A binder for this anticodon-binding domain-containing protein from Rhodobacterales faces a chemically mixed site. Alanines and valines lie among glutamines and basic residues, spread over helix, strand and loop. The problem is to cover the nonpolar surface without leaving polar groups stripped of water and unpaired.

Target sequence: MAQMTAALVREQGVTFAVVIVKNHVVQSQQQSTATIRAVSASLGCPLVVLMGETNKQLRGNRSDVVRFVANLNPARLPWKKWTV

Starting minibinder, 94 residues: SYENLSEEELARLYSSVLRESFRLIERSDDPEGALREIARKYSELDEVAEENGSERRADRVLDAIFKRLEKRVERDEEWRRKFDKLALAFFVVS

Co-folded model of the target and the binder:
């Protein structure tokens, strides 16, 4: 049983998840793609943005959602621990 | 502890982790066991990197391992299923 820190957000009718990952994940397209797939399956949420734990770099599977998240203050997101 | 390893010692350690992980990916007939062993090697490599300031090299090794894992999961359904099940343990922060 593992936990992840994630925020499930609904904005203008669009639901997406923001998930905290190790920095090296967002620095690799291969690791990002695998992680997005796993998070989407775990949460039942097709739109996913990954955020590096300390570098705050973003990767996601829909560019407009990534840009929206890039303009947010991360501290204001509704972070929770999710059991997977 | 792994503090103060020489450049040659670090290179040897990282090469060993890489070779052993590739062997598990390509030759193991137990995908779950192989993936758990690779995860354990990650943990050791992260510790070495933190203690020696070699995080960039560690990241390159991890990326190479995941490139090889990606190719393995593309051609083998059982590897893909086990990888999806365990991937969050590799990548997310609790």
């Amino acid at each position: 049983m593992a936990q992840m820190t994630a925020a499930l957000v609904r904005e203008q009718g669009v639901t997406f998840a923001v998930v905290i990952v190790k920095n090296h994940v967002v620095q690799s397209q291969q690791q990002s793609t695998a992680t997005i797939r796993a998070v989407s399956a775990s949460l039942g949420c097709p739109l996913v943005v990954l955020m590096g734990e300390t570098n705050k770099q973003l990767r996601g599977n829909r560019s407009d959602v990534v840009r929206f998240v890039a303009n947010l203050n991360p501290a204001r997101l509704p972070w929770k621990k999710w059991t997977v | 502890s792994y503090e103060n390893l020489s450049e040659e010692e670090l290179a040897r350690l990282y090469s060993s982790v890489l070779r052993e992980s590739f062997r598990l990916i390509e030759r193991s007939d137990d995908p779950e066991g192989a993936l758990r062993e690779i995860a354990r090697k990650y943990s050791e490599l992260d510790e070495v990197a933190e203690e020696n300031g070699s995080e960039r090299r560690a990241d390159r090794v991890l990326d190479a391992i995941f490139k090889r894992l990606e190719k393995r999961v593309e051609r083998d359904e059982e590897w893909r299923r086990k990888f999806d099940k365990l991937a969050l343990a590799f990548f997310v922060v609790s």

All structures are predicted, and every effect comes from comparing computed interfaces, not from measurement. Each mutant is made from the reference, the best design so far, and judged against it. Mutations are always in the binder. The first reference is the starting design, which cannot be placed reliably on the target.

A87V makes predicted binding much stronger. The binder now takes up a defined position, with V87 in helix 4 resting against target A34, T35 and A38. These small side chains leave room on the target helix, and valine's two extra methyl groups plausibly fill it. This mutant becomes the reference.

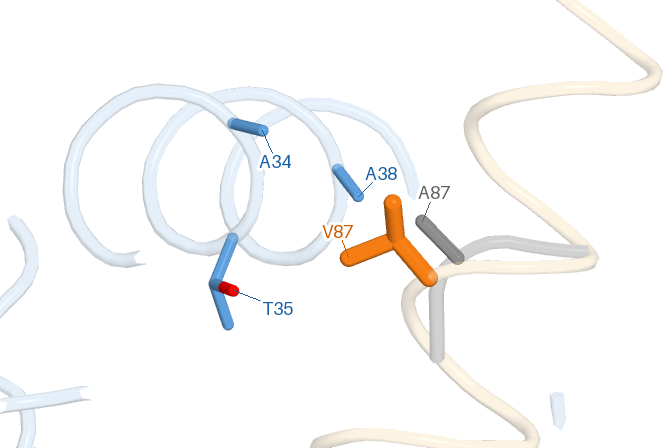
A87V beside target A34, T35 and A38, with the old side chain gray, the new one orange and target residues blue. Dashes in these pictures mark polar contacts in a single prediction; the text counts only contacts that most of the models share.

With D84W/V92P, both in helix 4, the modelled interface deteriorates sharply, leaving no reliable placement. In the reference, D84 forms a salt bridge with target R37 and touches A38, while V92 lies against target M4 and V19. Tryptophan removes the charge and proline restricts the backbone; either could be responsible.

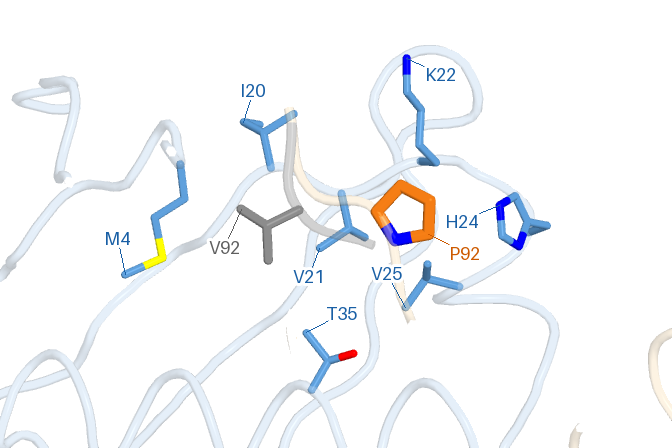
V92P, with target residues including M4, I20, V21 and K22.

L88E gives much weaker predicted binding. The helix 4 leucine covers target A38, V39 and V84, whereas the mutant has no convincing bound arrangement. Burying a carboxylate among these nonpolar groups would probably cost its hydration and offer nothing in return.

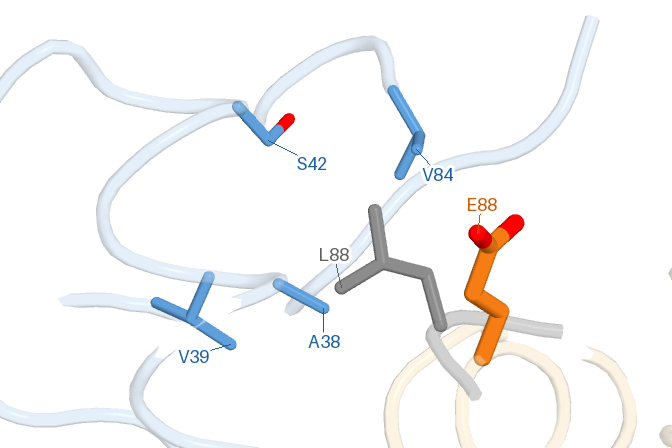
L88E near target A38, V39, S42 and V84.

For A89G, predicted binding is far weaker. Neither residue keeps a contact with the target, so direct packing does not explain the loss. Glycine may loosen helix 4, and binder R80 now approaches the like charge of target R37.

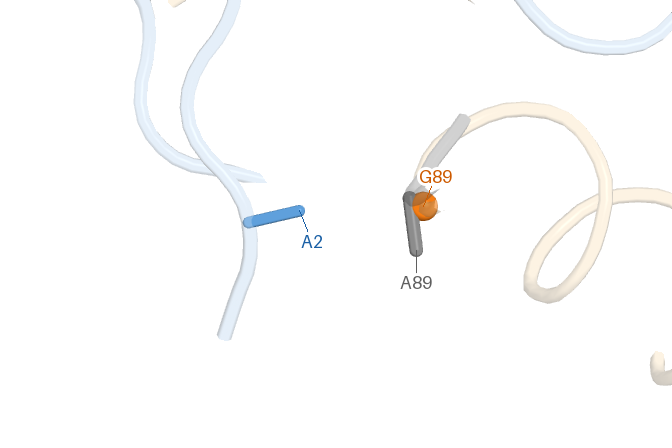
A89G, shown with target A2.

D63N/R80Y weakens predicted binding. In helix 3, D63 only grazes target S28 and Q30, while N63 sits against Q30. In helix 4, R80 brushes target A41, while Y80 leans on R37. Binder E32 and R36 also reach target M1, and binder D46 pairs with target K22. These added contacts leave the decline unexplained.

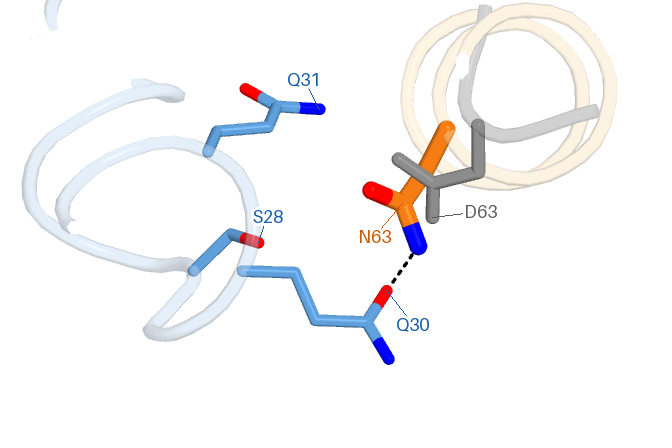
D63N with target S28, Q30 and Q31, the old binder laid onto the new pose.

Under F83Y/F91L, both in helix 4, the modelled interface deteriorates. Position 83 still touches target A34. L91 keeps the backbone hydrogen bond to target K22 and the contact with V25, but loses H24 and Q31, perhaps because it is smaller than the ring. Binder D46, D59 and L62 gain contacts around target K22 and H24. Meanwhile, binder E70 loses its salt bridge to target R37, and V87 and L88 part from target A38 and V84, respectively.

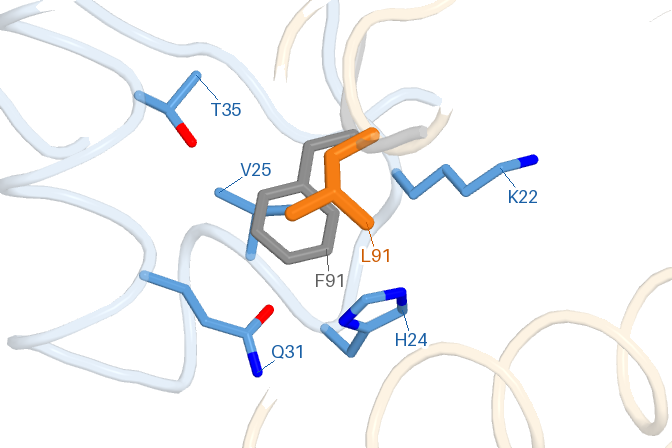
F91L among target K22, H24, V25, Q31 and T35.

V87H leaves predicted binding much weaker. Valine's fit against target A34, T35 and A38 gives way to an uncertain placement. With alanine apparently too small and histidine probably too bulky or polar, this spot seems to suit a compact hydrophobic group.

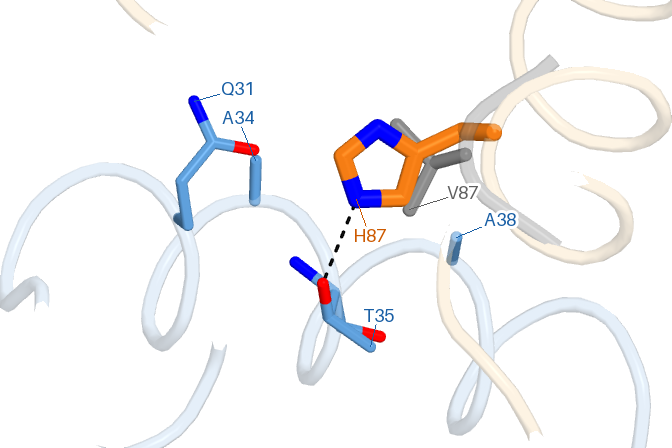
V87H facing target Q31, A34, T35 and A38.

L88Y causes a large deterioration of the modelled interface. Of leucine's target partners A38, V39 and V84, tyrosine retains only A38, and the binder shifts. Binder D59 pairs with target K22 but nears the like-charged E53, and the bridge from binder E70 to target R37 breaks. Together with L88E, this suggests that both shape and nonpolar character matter here.

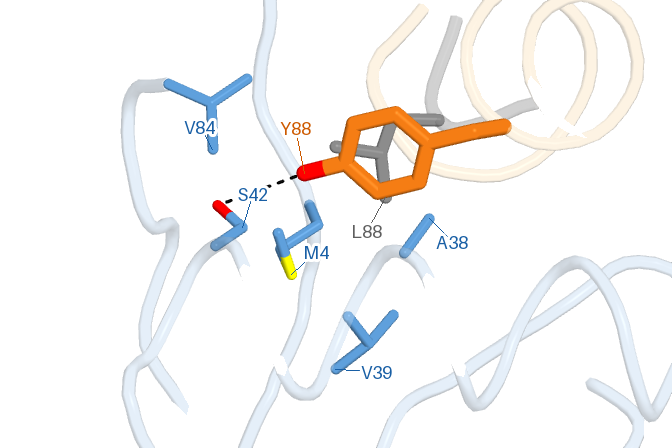
L88Y with target M4, A38, V39, S42 and V84.

In the K67Y/V93R mutant, predicted binding is far weaker. Helix 3 position 67 loses its contact with target Q30. In the terminal loop, V93 makes backbone hydrogen bonds with target T5 and I20 and lies against I20, V21, K22 and E53; R93 instead brings positive charge near K22. Binder V92 also leaves target V19. Repulsion may disturb the tail, although the two mutations are not separated.

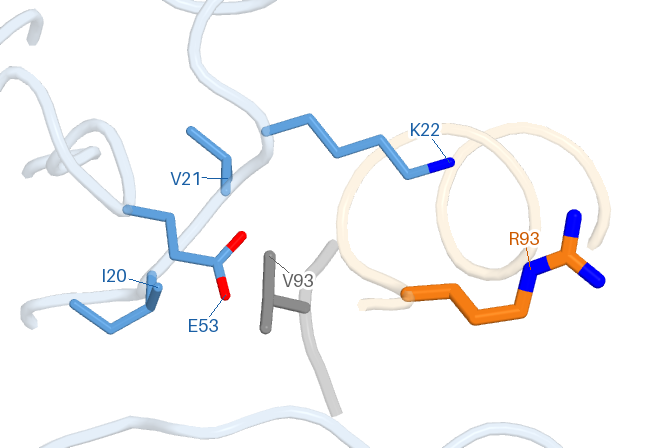
V93R alongside target I20, V21, K22 and E53.

F66Q/F91Y yields a poorer modelled interface. F66 in helix 3 covers target Q31 and A34, whereas Q66 merely skims Q30, and binder E70 loses target R37. Y91 preserves the contacts of F91, so the visible losses point toward position 66.

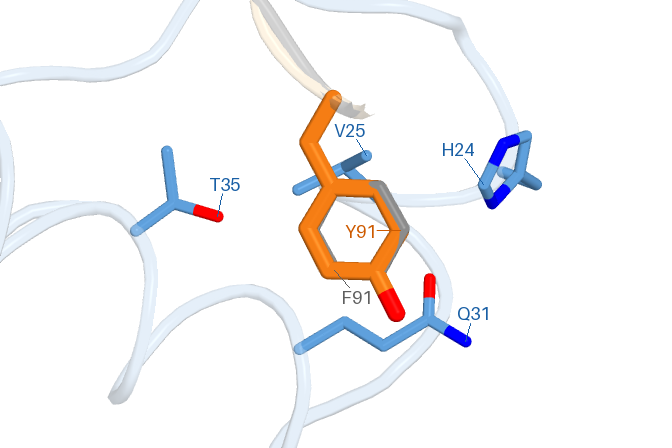
F91Y beside target H24, V25, Q31 and T35.

F66Q alone makes predicted binding much weaker. Without the ring against target Q31 and A34, the binder has no dependable placement, which suggests that this nonpolar packing matters. The milder loss in the double mutant hints that Y91 compensates in that background, though its contacts do not show how.

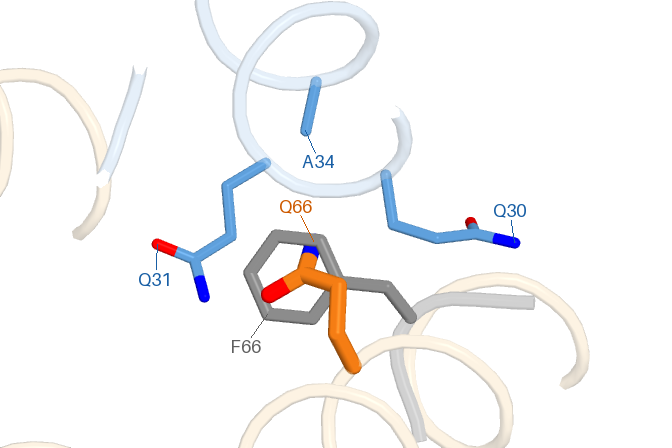
F66Q near target Q30, Q31 and A34.

The modelled interface of F66N deteriorates. Asparagine trades the packing on target Q31 and A34 for a glancing touch on Q30, and the bridge from binder E70 to target R37 disappears. Neither amide appears to replace the ring, but it is unclear why the shorter one costs less.

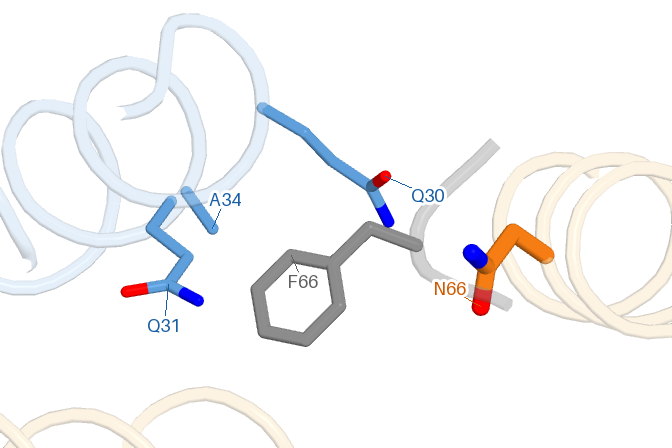
F66N near target Q30, Q31 and A34.

With K67F/R80K, predicted binding is weaker. F67 touches target Q30 as lysine does. At position 80, a faint contact with target A41 gives way to a lysine close to target R37, so charge repulsion is a possible contributor.

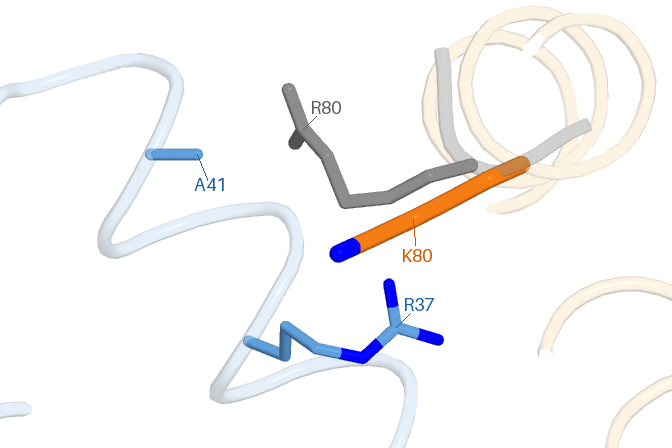
R80K with target R37 and A41.

F66Y/F83W makes the modelled interface deteriorate severely, and no trustworthy arrangement remains. Both reference phenylalanines meet target A34, and F66 also meets Q31. An added hydroxyl and a larger ring may crowd this shared surface, but their effects cannot be told apart.

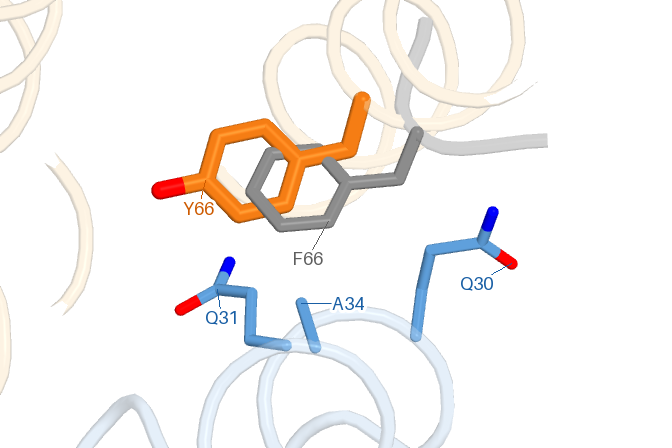
F66Y beside target Q30, Q31 and A34.

D84K/V93F greatly weakens predicted binding. The binder cannot be positioned with confidence. Lysine reverses the charge that pairs with target R37, while phenylalanine adds bulk where valine fits against target I20, V21 and K22. Either or both may be at fault.

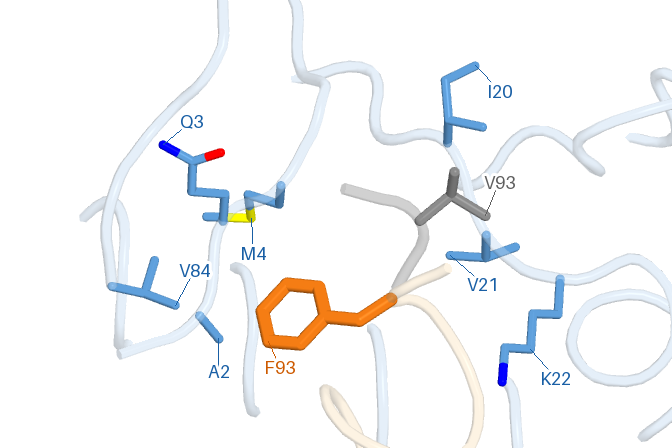
V93F with target residues including M4, I20, V21 and K22, the mutant laid onto the earlier design's pose.

For I38L/F91H, the modelled interface deteriorates substantially. Position 38 in helix 2 has no lasting target contact before or after. H91 keeps the backbone bond to target K22 and the packing on V25 and Q31, exchanging H24 for T35, and binder V93 gains a hydrogen bond to target T5. Such modest changes hardly explain the loss; a more polar ring or altered packing within the binder might.

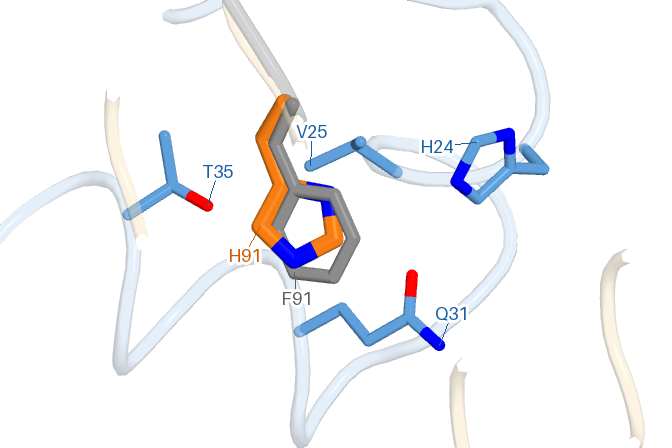
F91H among target H24, V25, Q31 and T35.

D59A/K67S, both in helix 3, makes predicted binding much stronger. D59 has no persistent target partner, whereas A59 grazes target Q31, and S67 touches target Q30 more lightly than lysine does. Larger changes occur elsewhere. In helix 2, R36 reaches target M1, and Y42 lies against target K22 and hydrogen bonds to H24. Binder F90 and V93 lose hydrogen bonds to target K22 and T5, respectively, and V92 leaves target V19. Smaller, uncharged side chains may let the binder resettle, though neither mutation can be credited alone. This mutant becomes the reference.

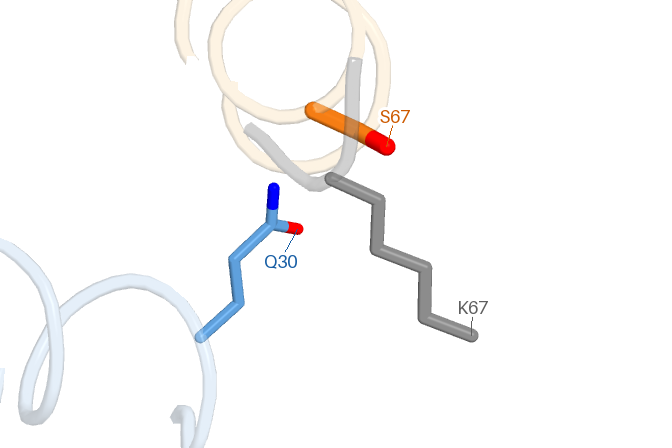
K67S, shown with target Q30.

The best design overall is D59A/K67S/A87V, with a confidently modelled interface and far stronger predicted binding than the start.

Final sequence: SYENLSEEELARLYSSVLRESFRLIERSDDPEGALREIARKYSELDEVAEENGSERRAARVLDAIFSRLEKRVERDEEWRRKFDKLVLAFFVVS

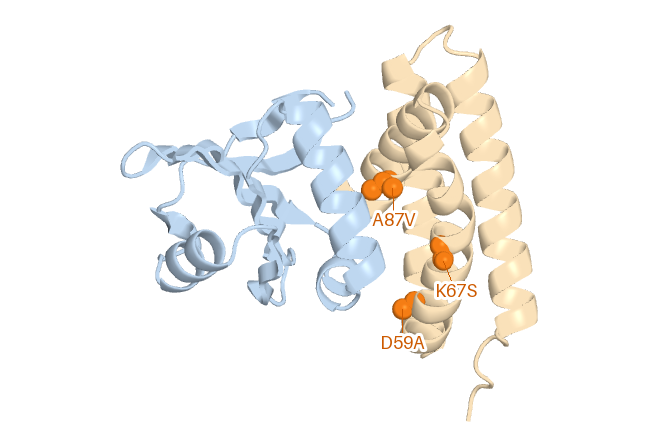
The whole final complex, with the target pale blue, the binder pale orange and side chains that differ from the start as orange spheres.

The predictions favor a nonpolar face on binder helix 4, sized to the target's helical surface. It has a compact valine at 87 against target A34, T35 and A38, a leucine at 88 against A38 and V39, and phenylalanines at 83 against A34 and at 91 against H24, V25 and Q31. Toward the chain end, valines at 92 and 93 cover target M4, A2 and V84, while the backbones of binder F91 and S94 bond to target K22 and Q3. Phenylalanine is also preferred to the amides tried at 66, although it is not among the final contacts.

Around this core, the favored design keeps acidic residues near target R37, with binder E70 making the final salt bridge and D84 resting on target A38. Binder D63 hydrogen bonds to target S28, Q30 and Q31, flanked by small, neutral residues at 59 and 67. Helix 2 adds packing through L35 and R36 and hydrogen bonds through Y42 and S43.

The predictions disfavor charged or bulky polar side chains at 87 and 88, and glycine at 89. On the less direct evidence of double mutants, they also disfavor new positive charge near target R37 or K22, proline at 92 and larger rings around target A34.